Biochemist: The target is LptE, the LPS-assembly lipoprotein from Burkholderiales, and the binder is a nanobody, numbered sequentially along the chain shown.
Target sequence: MRAHFPSFARACAALLLTTTLATTLTACGFHLRGSDGAYNMPFSSIYLAFPDTSPLGNELKRNLRAGDKVVIAPKPEGAQARFEVLSEARNKAILSLNNLGRVREYLLSYTLVFQVRDATGNLLLGPTEITLRRNLAFSEEALLAKEGEEALLYRDMQSDLVQQIMRRLAALKAQ
Starting nanobody: EVQLVESGGGLVQAGGSLRLSCVASGIDIEYDNLAWYRQPPGNERDWVATIGPVSIFYADSVKGRFTVSRDNAKNTLYLQMNSLEPEDTATYYCWDFDYDIWGQGTLVTVSS

Predicted complex (target, then binder):
């Protein structure tokens, strides 16, 4: 009790200093991780009109939530923005043939047509088309390996599409 | 430098026609999503039409009256506006969505 009185005051001051430092470090770390600071959305809530099982919709939700600045609205009513899908399609077409008239390359494409409405139903972004393309070199001798490569290319295009959607959402302006 | 420049606005009587042009420089617009927006006096900017690589879309208020087109050789976006009404009075802007670049706008006034 005797000599510990001054030590007690120093211990309390040290605890306050450590607590303050810890809170500041934690806040800084989480802000910088979310969206790499690349995405400032002009809305605080958004409804995504995708089926619950949509891989594209689920990846987009994860990216929007990672920013911690936008709430995913469960219903379109009351959302400040409404993301609406007009069409979503994947296509695989022959790009080239070899000297024997067999497929040499396929062209894989992934097309989304979407629009964005505000809370009043006005179009913030009118119907917009994003098309992504990848070449797939084909070999009948390596068919199973090429099916795996095709799946990877579509997953890569989906991730690219999500990033393009994120950029376009961030580019929306109050007009 | 990259820019879009609108032209072709002016004063026209109701029922008349105008063709707006949007000339791009510093970029190639051939495969871009391009749009026309309009801002009526004292109001928010409204979407009019979009031309993408494959698809064309119109706002319901202009369907059948307005036609958007692209001339790749001239690097130019067009808006043909027919059967103009006083509510079409606005400053018209072109937008390259892919580069996020707006033109300066061109004023269209439709008199009764």
């Amino acid at each position: 009790m005797r000599a510990h009185f001054p030590s007690f005051a120093r211990a309390c001051a040290a605890l306050l200093l450590t607590t303050t430092l810890a809170t500041t470090l934690t806040a800084c770390g989480f802000h910088l991780r979310g969206s790499d600071g690349a995405y400032n959305m002009p809305f605080s809530s958004i409804y995504l009109a995708f089926p619950d099982t949509s891989p594209l919709g689920n990846e987009l939700k994860r990216n929007l939530r990672a920013g911690d600045k936008v709430v995913i609205a469960p219903k379109p009513e009351g959302a400040q923005a409404r993301f609406e899908v007009l069409s979503e399609a994947r296509n695989k077409a022959i790009l080239s043939l070899n000297n024997l008239g067999r497929v040499r390359e396929y062209l894989l494409s992934y097309t989304l047509v979407f629009q964005v409405r505000d809370a009043t139903g006005n179009l913030l972004l009118g119907p917009t088309e994003i098309t992504l393309r990848r070449n797939l070199a084909f070999s009948e001798e390596a068919l199973l390996a090429k099916e795996g490569e095709e799946a990877l290319l579509y997953r890569d295009m989906q991730s690219d599409l999500v990033q393009q959607i994120m950029r376009r959402l961030a580019a929306l302006k109050a007009q | 430098e990259v820019q879009l420049v609108e032209s072709g606005g002016g004063l026209v009587q109701a029922g008349g026609s105008l063709r707006l042009s949007c000339v791009a420089s510093g970029i190639d617009i051939e495969y871009d999503n391009l749009a026309w927006y309009r801002q009526p006096p004292g109001n928010e900017r409204d979407w009019v039409a979009t031309i993408g690589p494959v698809s064309i879309f119109y706002a319901d208020s202009v369907k059948g009256r307005f036609t958007v087109s692209r001339d790749n050789a001239k690097n130019t976006l067009y808006l043909q506006m027919n059967s103009l009404e006083p509510e079409d009075t606005a400053t018209y802007y072109c937008w390259d969505f892919d580069y996020d670049i707006w033109g300066q706008g061109t004023l269209v006034t439709v008199s009764s």
Nothing here was measured in a lab: the structures are computed, and each effect is called from how well a structure prediction model rates the interface. Take N33H+F97Y first. Asn33 is in CDR1 and Phe97 in CDR3, and the baseline has no reliably placed interface, so their contacts are unknown. If both substitutions went into the binder, would the complex be more or less stable?

Structural biologist: Less stable, by prediction, so the baseline stays. The mutant isn't placed reliably either. His33 brings a larger ring and Tyr97 adds a hydroxyl to an aromatic side chain, but no dependable contacts show which one costs more.

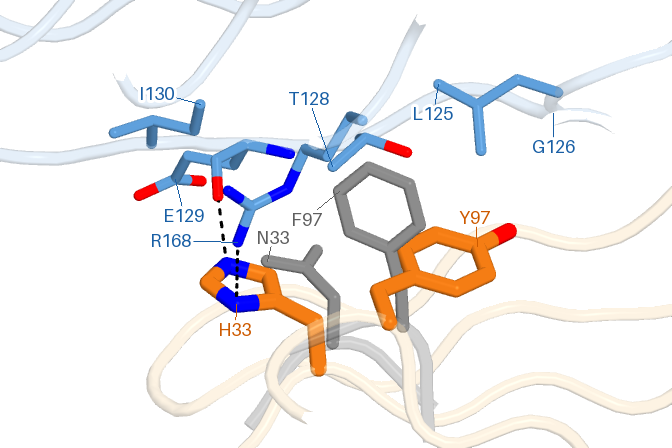
N33H and F97Y in close-up, old side chains gray, new ones orange, and target residues including Leu125, Glu129 and Arg168 blue. These views use one predicted model apiece and draw its polar contacts as dashes; only those that persist from model to model count as bonds in the text.

Biochemist: Now V54P+S55E, neighbours in CDR2. What Val54 and Ser55 touch is equally uncertain. Could this pair weaken the interaction with the target?

Structural biologist: Yes, it likely weakens it, and the baseline is kept. The new pose is also unreliable. Proline stiffens the backbone and glutamate adds a negative charge; either might be responsible, and the pair doesn't separate them.

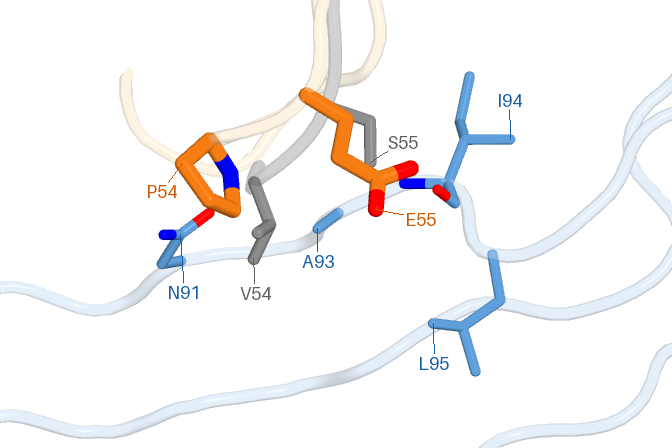
V54P and S55E with the old binder laid onto the new pose, near target residues Asn91, Ala93, Ile94 and Leu95.

Biochemist: Staying in CDR2, consider P53F+S55V. Pro53 is compact and rigid, Ser55 small and polar, and neither has a dependable contact in the baseline. Is binding preserved, improved, or reduced?

Structural biologist: Reduced, according to the model, so the baseline doesn't change. Phe53 is bulky and Val55 lacks serine's hydroxyl. Losing that polar group may matter, but the mutant has no trustworthy contacts to confirm it.

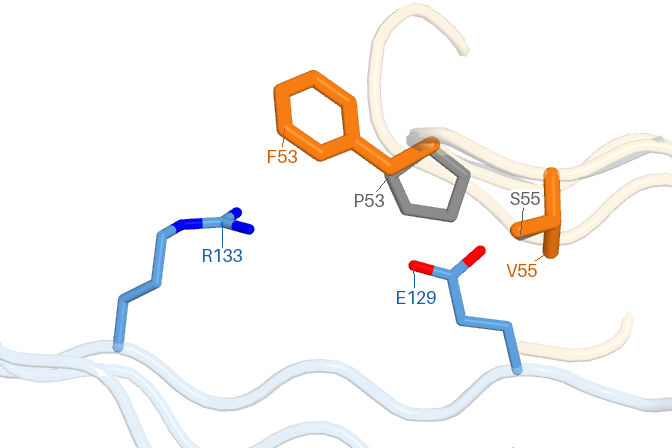
P53F and S55V with the old binder laid onto the new pose, near target residues Glu129 and Arg133.

Biochemist: Next is T50P+F57Y, at either end of CDR2. Again, I can't say what Thr50 or Phe57 touches. Would these substitutions help or hurt the interaction?

Structural biologist: Hurt, the prediction says, and the baseline holds. Pro50 loses threonine's hydroxyl, while Tyr57 keeps the aromatic ring and gains one. Pro50 looks the more disruptive change, but that is a guess from chemistry, since the pose remains unsettled.

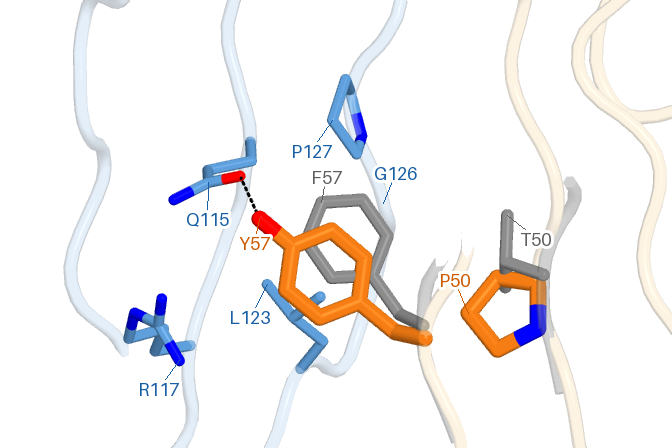
T50P and F57Y with the old binder laid onto the new pose, near target residues Arg117, Leu123 and Pro127.

Biochemist: Over to CDR3 with D98L+D100S. Both aspartates are negatively charged, though their partners aren't established. Is this mutant worse at binding the target than the baseline?

Structural biologist: Yes, it is predicted to be worse, and it is dropped. Both substitutions remove negative charge, which could cost attraction to a basic patch on the target. Without a reliable pose, that stays tentative.

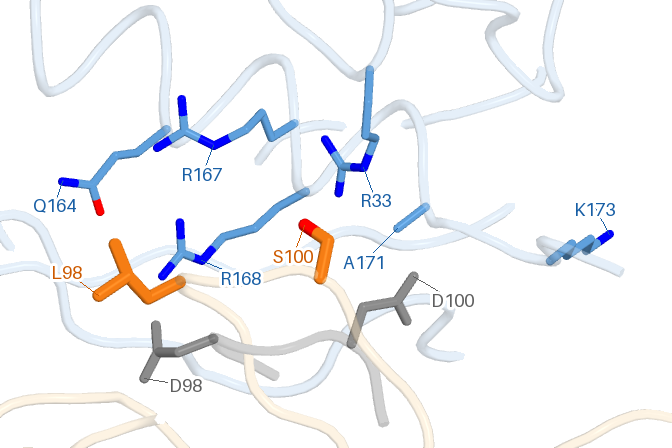
D98L and D100S in close-up, with target residues including Arg167, Arg168 and Ala171.

Biochemist: Try N33H+F97W, which puts histidine in CDR1 again but tryptophan in CDR3. The old contacts are still undefined. Would the complex be more or less stable?

Structural biologist: Less stable, as modelled, so the baseline remains. Trp97 is larger than phenylalanine and may be harder to fit. His33 is present too, however, and the interface is still not resolved.

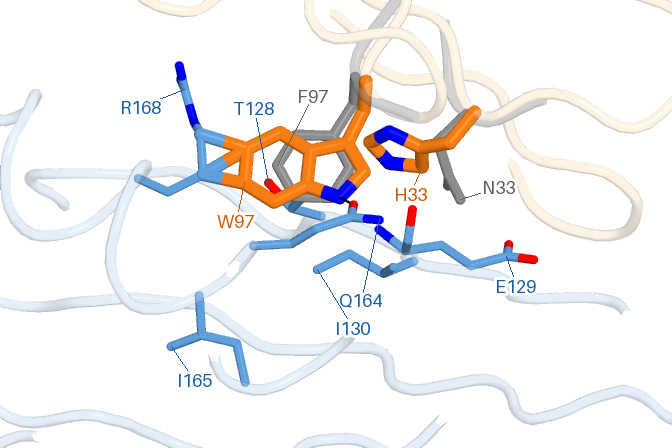
N33H and F97W with the old binder laid onto the new pose, near target residues Thr128, Glu129 and Arg168.

Biochemist: What about F97W+D100S, both in CDR3? It combines two substitutions already seen in other pairs, at positions whose contacts are unknown. Could it weaken the interaction?

Structural biologist: Yes, it likely weakens it, and the baseline carries on. F97W and D100S have each now appeared in two mutants predicted to be worse, but never alone. The contacts offer no explanation here.

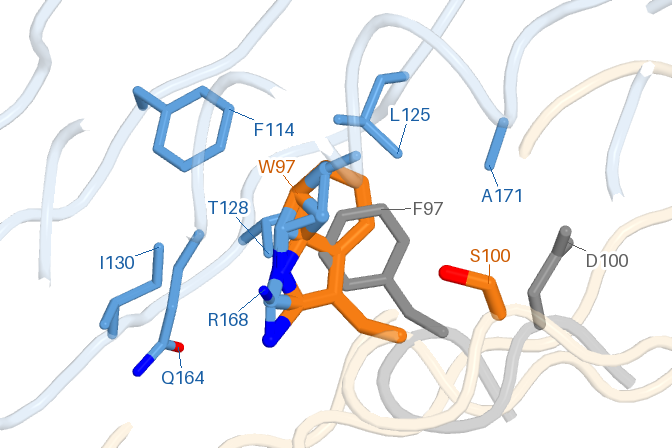
F97W and D100S in close-up, with target residues including Leu125, Thr128, Arg168 and Ala171.

Biochemist: Back in CDR2, P53E+F57Y gives position 53 a negative charge and position 57 a hydroxyl. The baseline contacts of Pro53 and Phe57 can't be read. Is binding preserved, improved, or reduced?

Structural biologist: Improved, and by a large predicted margin, so this mutant becomes the baseline. Its pose is now confident. Glu53 forms a salt bridge with the target's Arg133 and a backbone hydrogen bond to Glu129, although its charge also sits close to Glu129's like charge. Tyr57 packs against Leu86, Val113 and Pro127. The opposite charges of Glu53 and Arg133 probably help, but F57Y shares the credit.

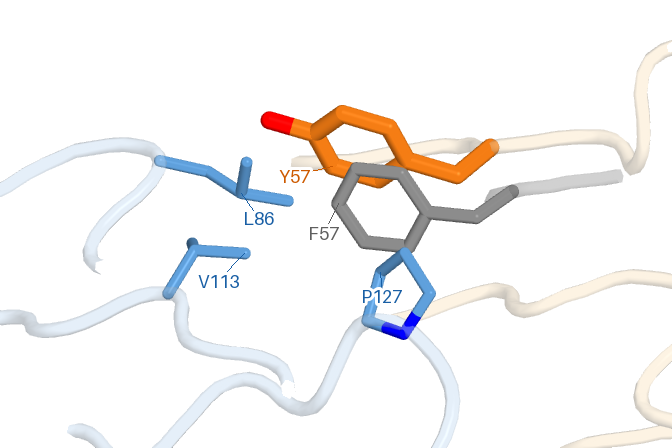
F57Y in close-up, with target residues Leu86, Val113 and Pro127.

Biochemist: With contacts to read, consider G52D+D98A. Gly52 in CDR2 only grazes the target's Glu129, and Asp98 in CDR3 has a similarly light contact with Arg168. Would the pair help or hurt?

Structural biologist: Hurt, and severely, in the prediction; the baseline stands. The confident pose is lost. Ala98 gives up a negative charge near a positive arginine, a plausible cost that also fits the earlier D98L result. G52D may contribute, as the two were not separated.

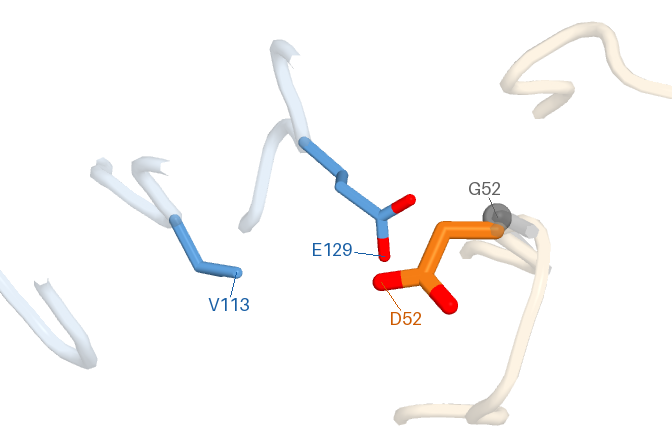
G52D, with the mutant laid onto the earlier design's pose, near target residues Val113 and Glu129.

Biochemist: Then T50W+Y57W, two tryptophans in CDR2. Thr50 packs on Pro127 and its side chain hydrogen-bonds to that residue's backbone. Tyr57 packs on Leu86, Val113 and Pro127. Is this mutant worse than the baseline?

Structural biologist: Yes, it is predicted to be far worse, and it is discarded. No reliable contacts survive. Trp50 can't replace threonine's hydroxyl and is much bulkier, so crowding near Pro127 is a reasonable inference. Trp57's share is unknown.

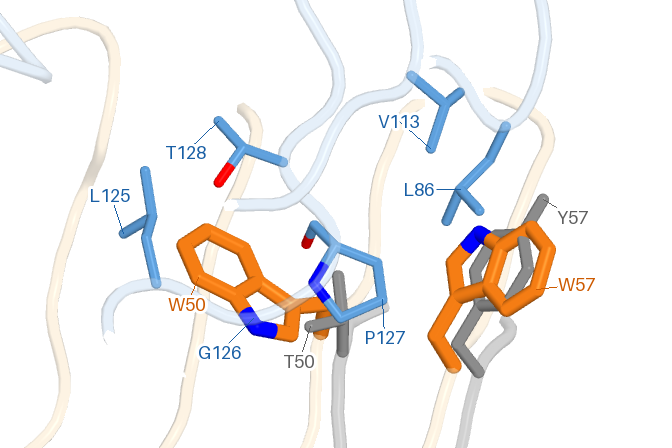
T50W and Y57W in close-up, with target residues including Val113, Gly126 and Pro127.

Biochemist: N33H returns, now with D100K. Asn33 packs on Glu129 and its side chain hydrogen-bonds to that residue's backbone; Asp100 lightly touches Arg168 and Ala171 on a target helix. Would the complex be more or less stable?

Structural biologist: Much less stable, by prediction, and the baseline is unchanged. The interface is no longer confidently placed. Lys100 would set a positive charge near Arg168, so repulsion is likely. His33 may also forfeit asparagine's hydrogen bond, leaving the blame shared.

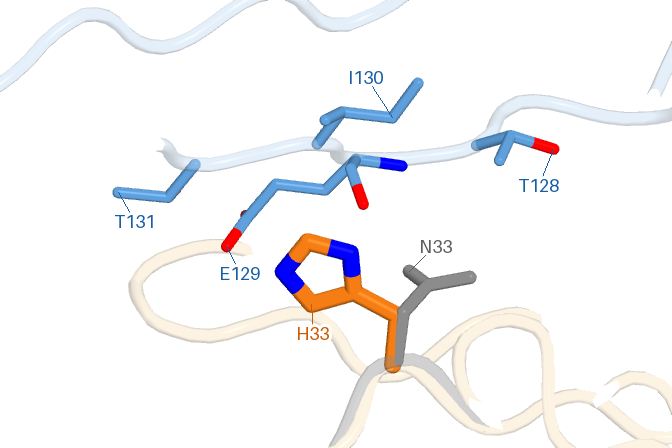
N33H, with the mutant laid onto the earlier design's pose, near target residues Thr128, Glu129 and Thr131.

Biochemist: Now V54T+F97L. Val54 makes a backbone hydrogen bond to Glu129. Phe97 packs on Thr128, Ile130 and Arg168, with a backbone hydrogen bond to Arg168. Could swapping both weaken the interaction?

Structural biologist: Unlikely; it should strengthen it, and this mutant is the new baseline. Thr54 keeps the backbone bond and adds one from its side chain to Glu129, probably a benefit of the hydroxyl that valine lacks. Leu97 packs on Leu125 and Thr128 instead. The pose also shifts: Tyr37 gains a hydrogen bond to Leu124's backbone and Asp98 a salt bridge with Arg168, while Thr50 loses its bond to Pro127 and Tyr57 its packing on Leu86. The gain belongs to the pair.

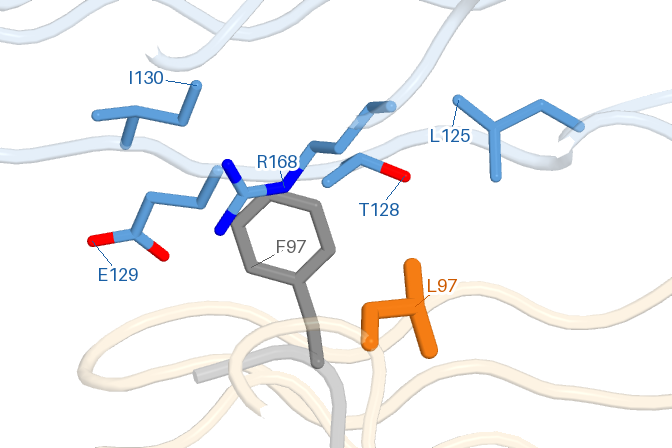
F97L in close-up, with target residues including Leu125, Thr128 and Arg168.

Biochemist: Take T54V+Y57L. Thr54 holds Glu129 through both backbone and side chain, and Tyr57 packs on Val113 and Pro127. Is binding preserved, improved, or reduced?

Structural biologist: Reduced, sharply, in the model, so the baseline is retained. Val54 keeps the backbone bond and packs on Thr111, but the side-chain bond to Glu129 goes, a likely part of the cost. Leu57 still packs on Val113 and Pro127. The pose moves as well, losing Tyr37's bond to Leu124 and Leu97's packing on Leu125, though Thr50 regains its bond to Pro127.

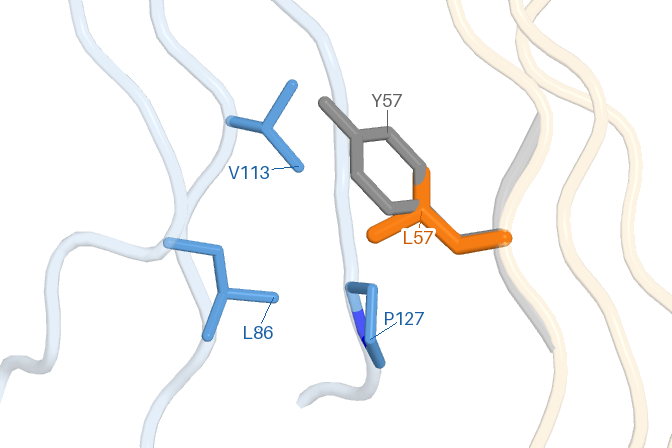
Y57L with the old binder laid onto the new pose, near target residues Leu86, Val113 and Pro127.

Biochemist: Consider G52H+Y57D. Gly52 makes only a marginal contact with Glu129, whereas Tyr57 packs on Val113 and Pro127. Would these substitutions help or hurt?

Structural biologist: Hurt, by a wide predicted margin; the baseline is kept. The placement becomes unreliable. Asp57 is small and charged, a poor match for nonpolar Val113 and Pro127, which probably explains part of the loss. G52H could add to it.

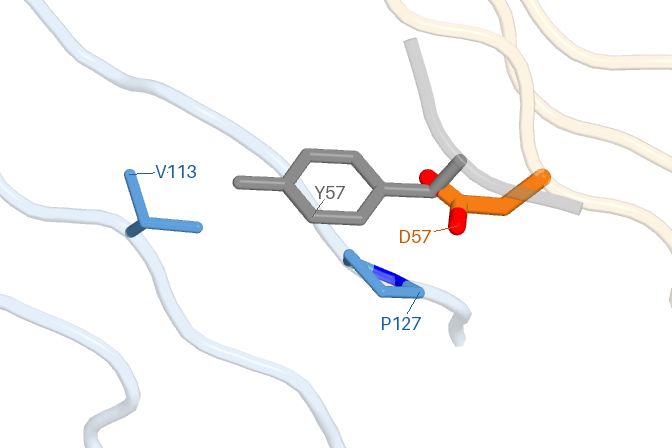
Y57D in close-up, with target residues Val113 and Pro127.

Biochemist: Next, Y31N+L97I. Tyr31 in CDR1 has no lasting contact with the target, and Leu97 in CDR3 packs on Leu125 and Thr128. Is this mutant worse than the baseline?

Structural biologist: No, it is predicted to be better, and it takes over as the baseline. Asn31 still has no lasting contact, and Ile97 packs on Leu125 but no longer on Thr128. The listed contacts therefore don't explain the gain, and neither substitution can claim it alone.

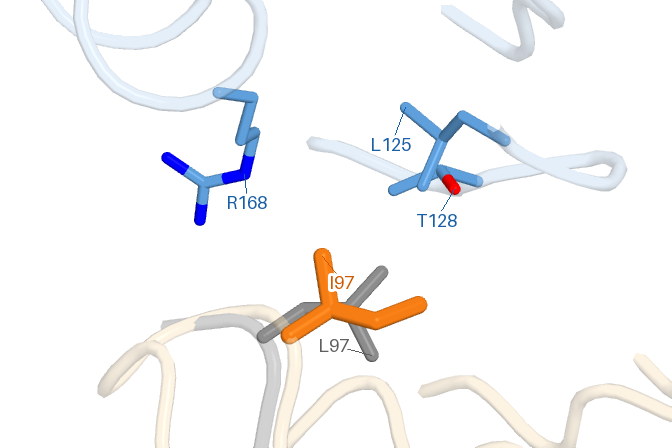
L97I in close-up, with target residues Leu125, Thr128 and Arg168.

Biochemist: Which design finishes as the overall best?

Structural biologist: That last mutant, which carries Y31N, P53E, V54T, F57Y and F97I relative to the start. It is predicted to be far better than the starting nanobody, with a confident interface.
Overall best design: EVQLVESGGGLVQAGGSLRLSCVASGIDIENDNLAWYRQPPGNERDWVATIGETSIYYADSVKGRFTVSRDNAKNTLYLQMNSLEPEDTATYYCWDIDYDIWGQGTLVTVSS

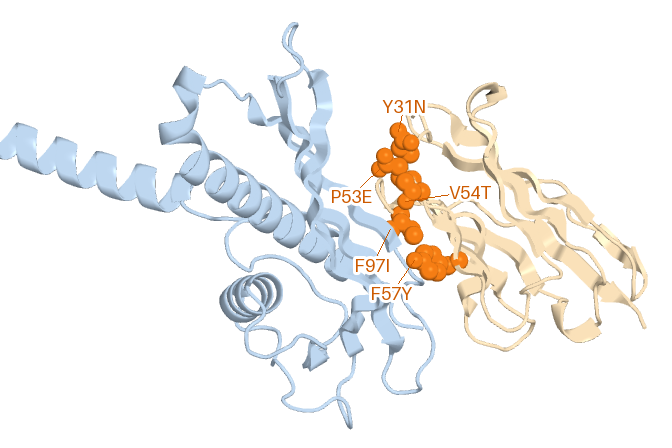
The whole final complex, target pale blue and binder pale orange, with side chains that differ from the start shown as orange spheres.

Biochemist: So what does this target want from a binder?

Structural biologist: The predictions favor a polar CDR2 along the strand at Glu129: Thr54 and Ser55 each hydrogen-bond to it through backbone and side chain, while Glu53 pairs with Arg133. In CDR1, Asn33 bonds to Glu129's backbone, and every mutant with histidine there fared worse. Position 57 favors tyrosine against Val113 and Pro127; mutants with tryptophan, leucine or aspartate all fell well behind. In CDR3, keep a negative charge at 98 for Arg168 and aspartate at 100 beside Ala171, with a branched aliphatic residue at 97 against Leu125. The framework helps too: Trp47 packs on Leu123, Gly126 and Pro127, while Tyr37 and Arg45 hydrogen-bond to the target's loops.

Avoid positive charge near Arg168, bulk at position 50, and substitutions at Gly52. Because every mutant paired two substitutions, these are leanings for each position, not isolated effects, and whether the design really binds is unknown.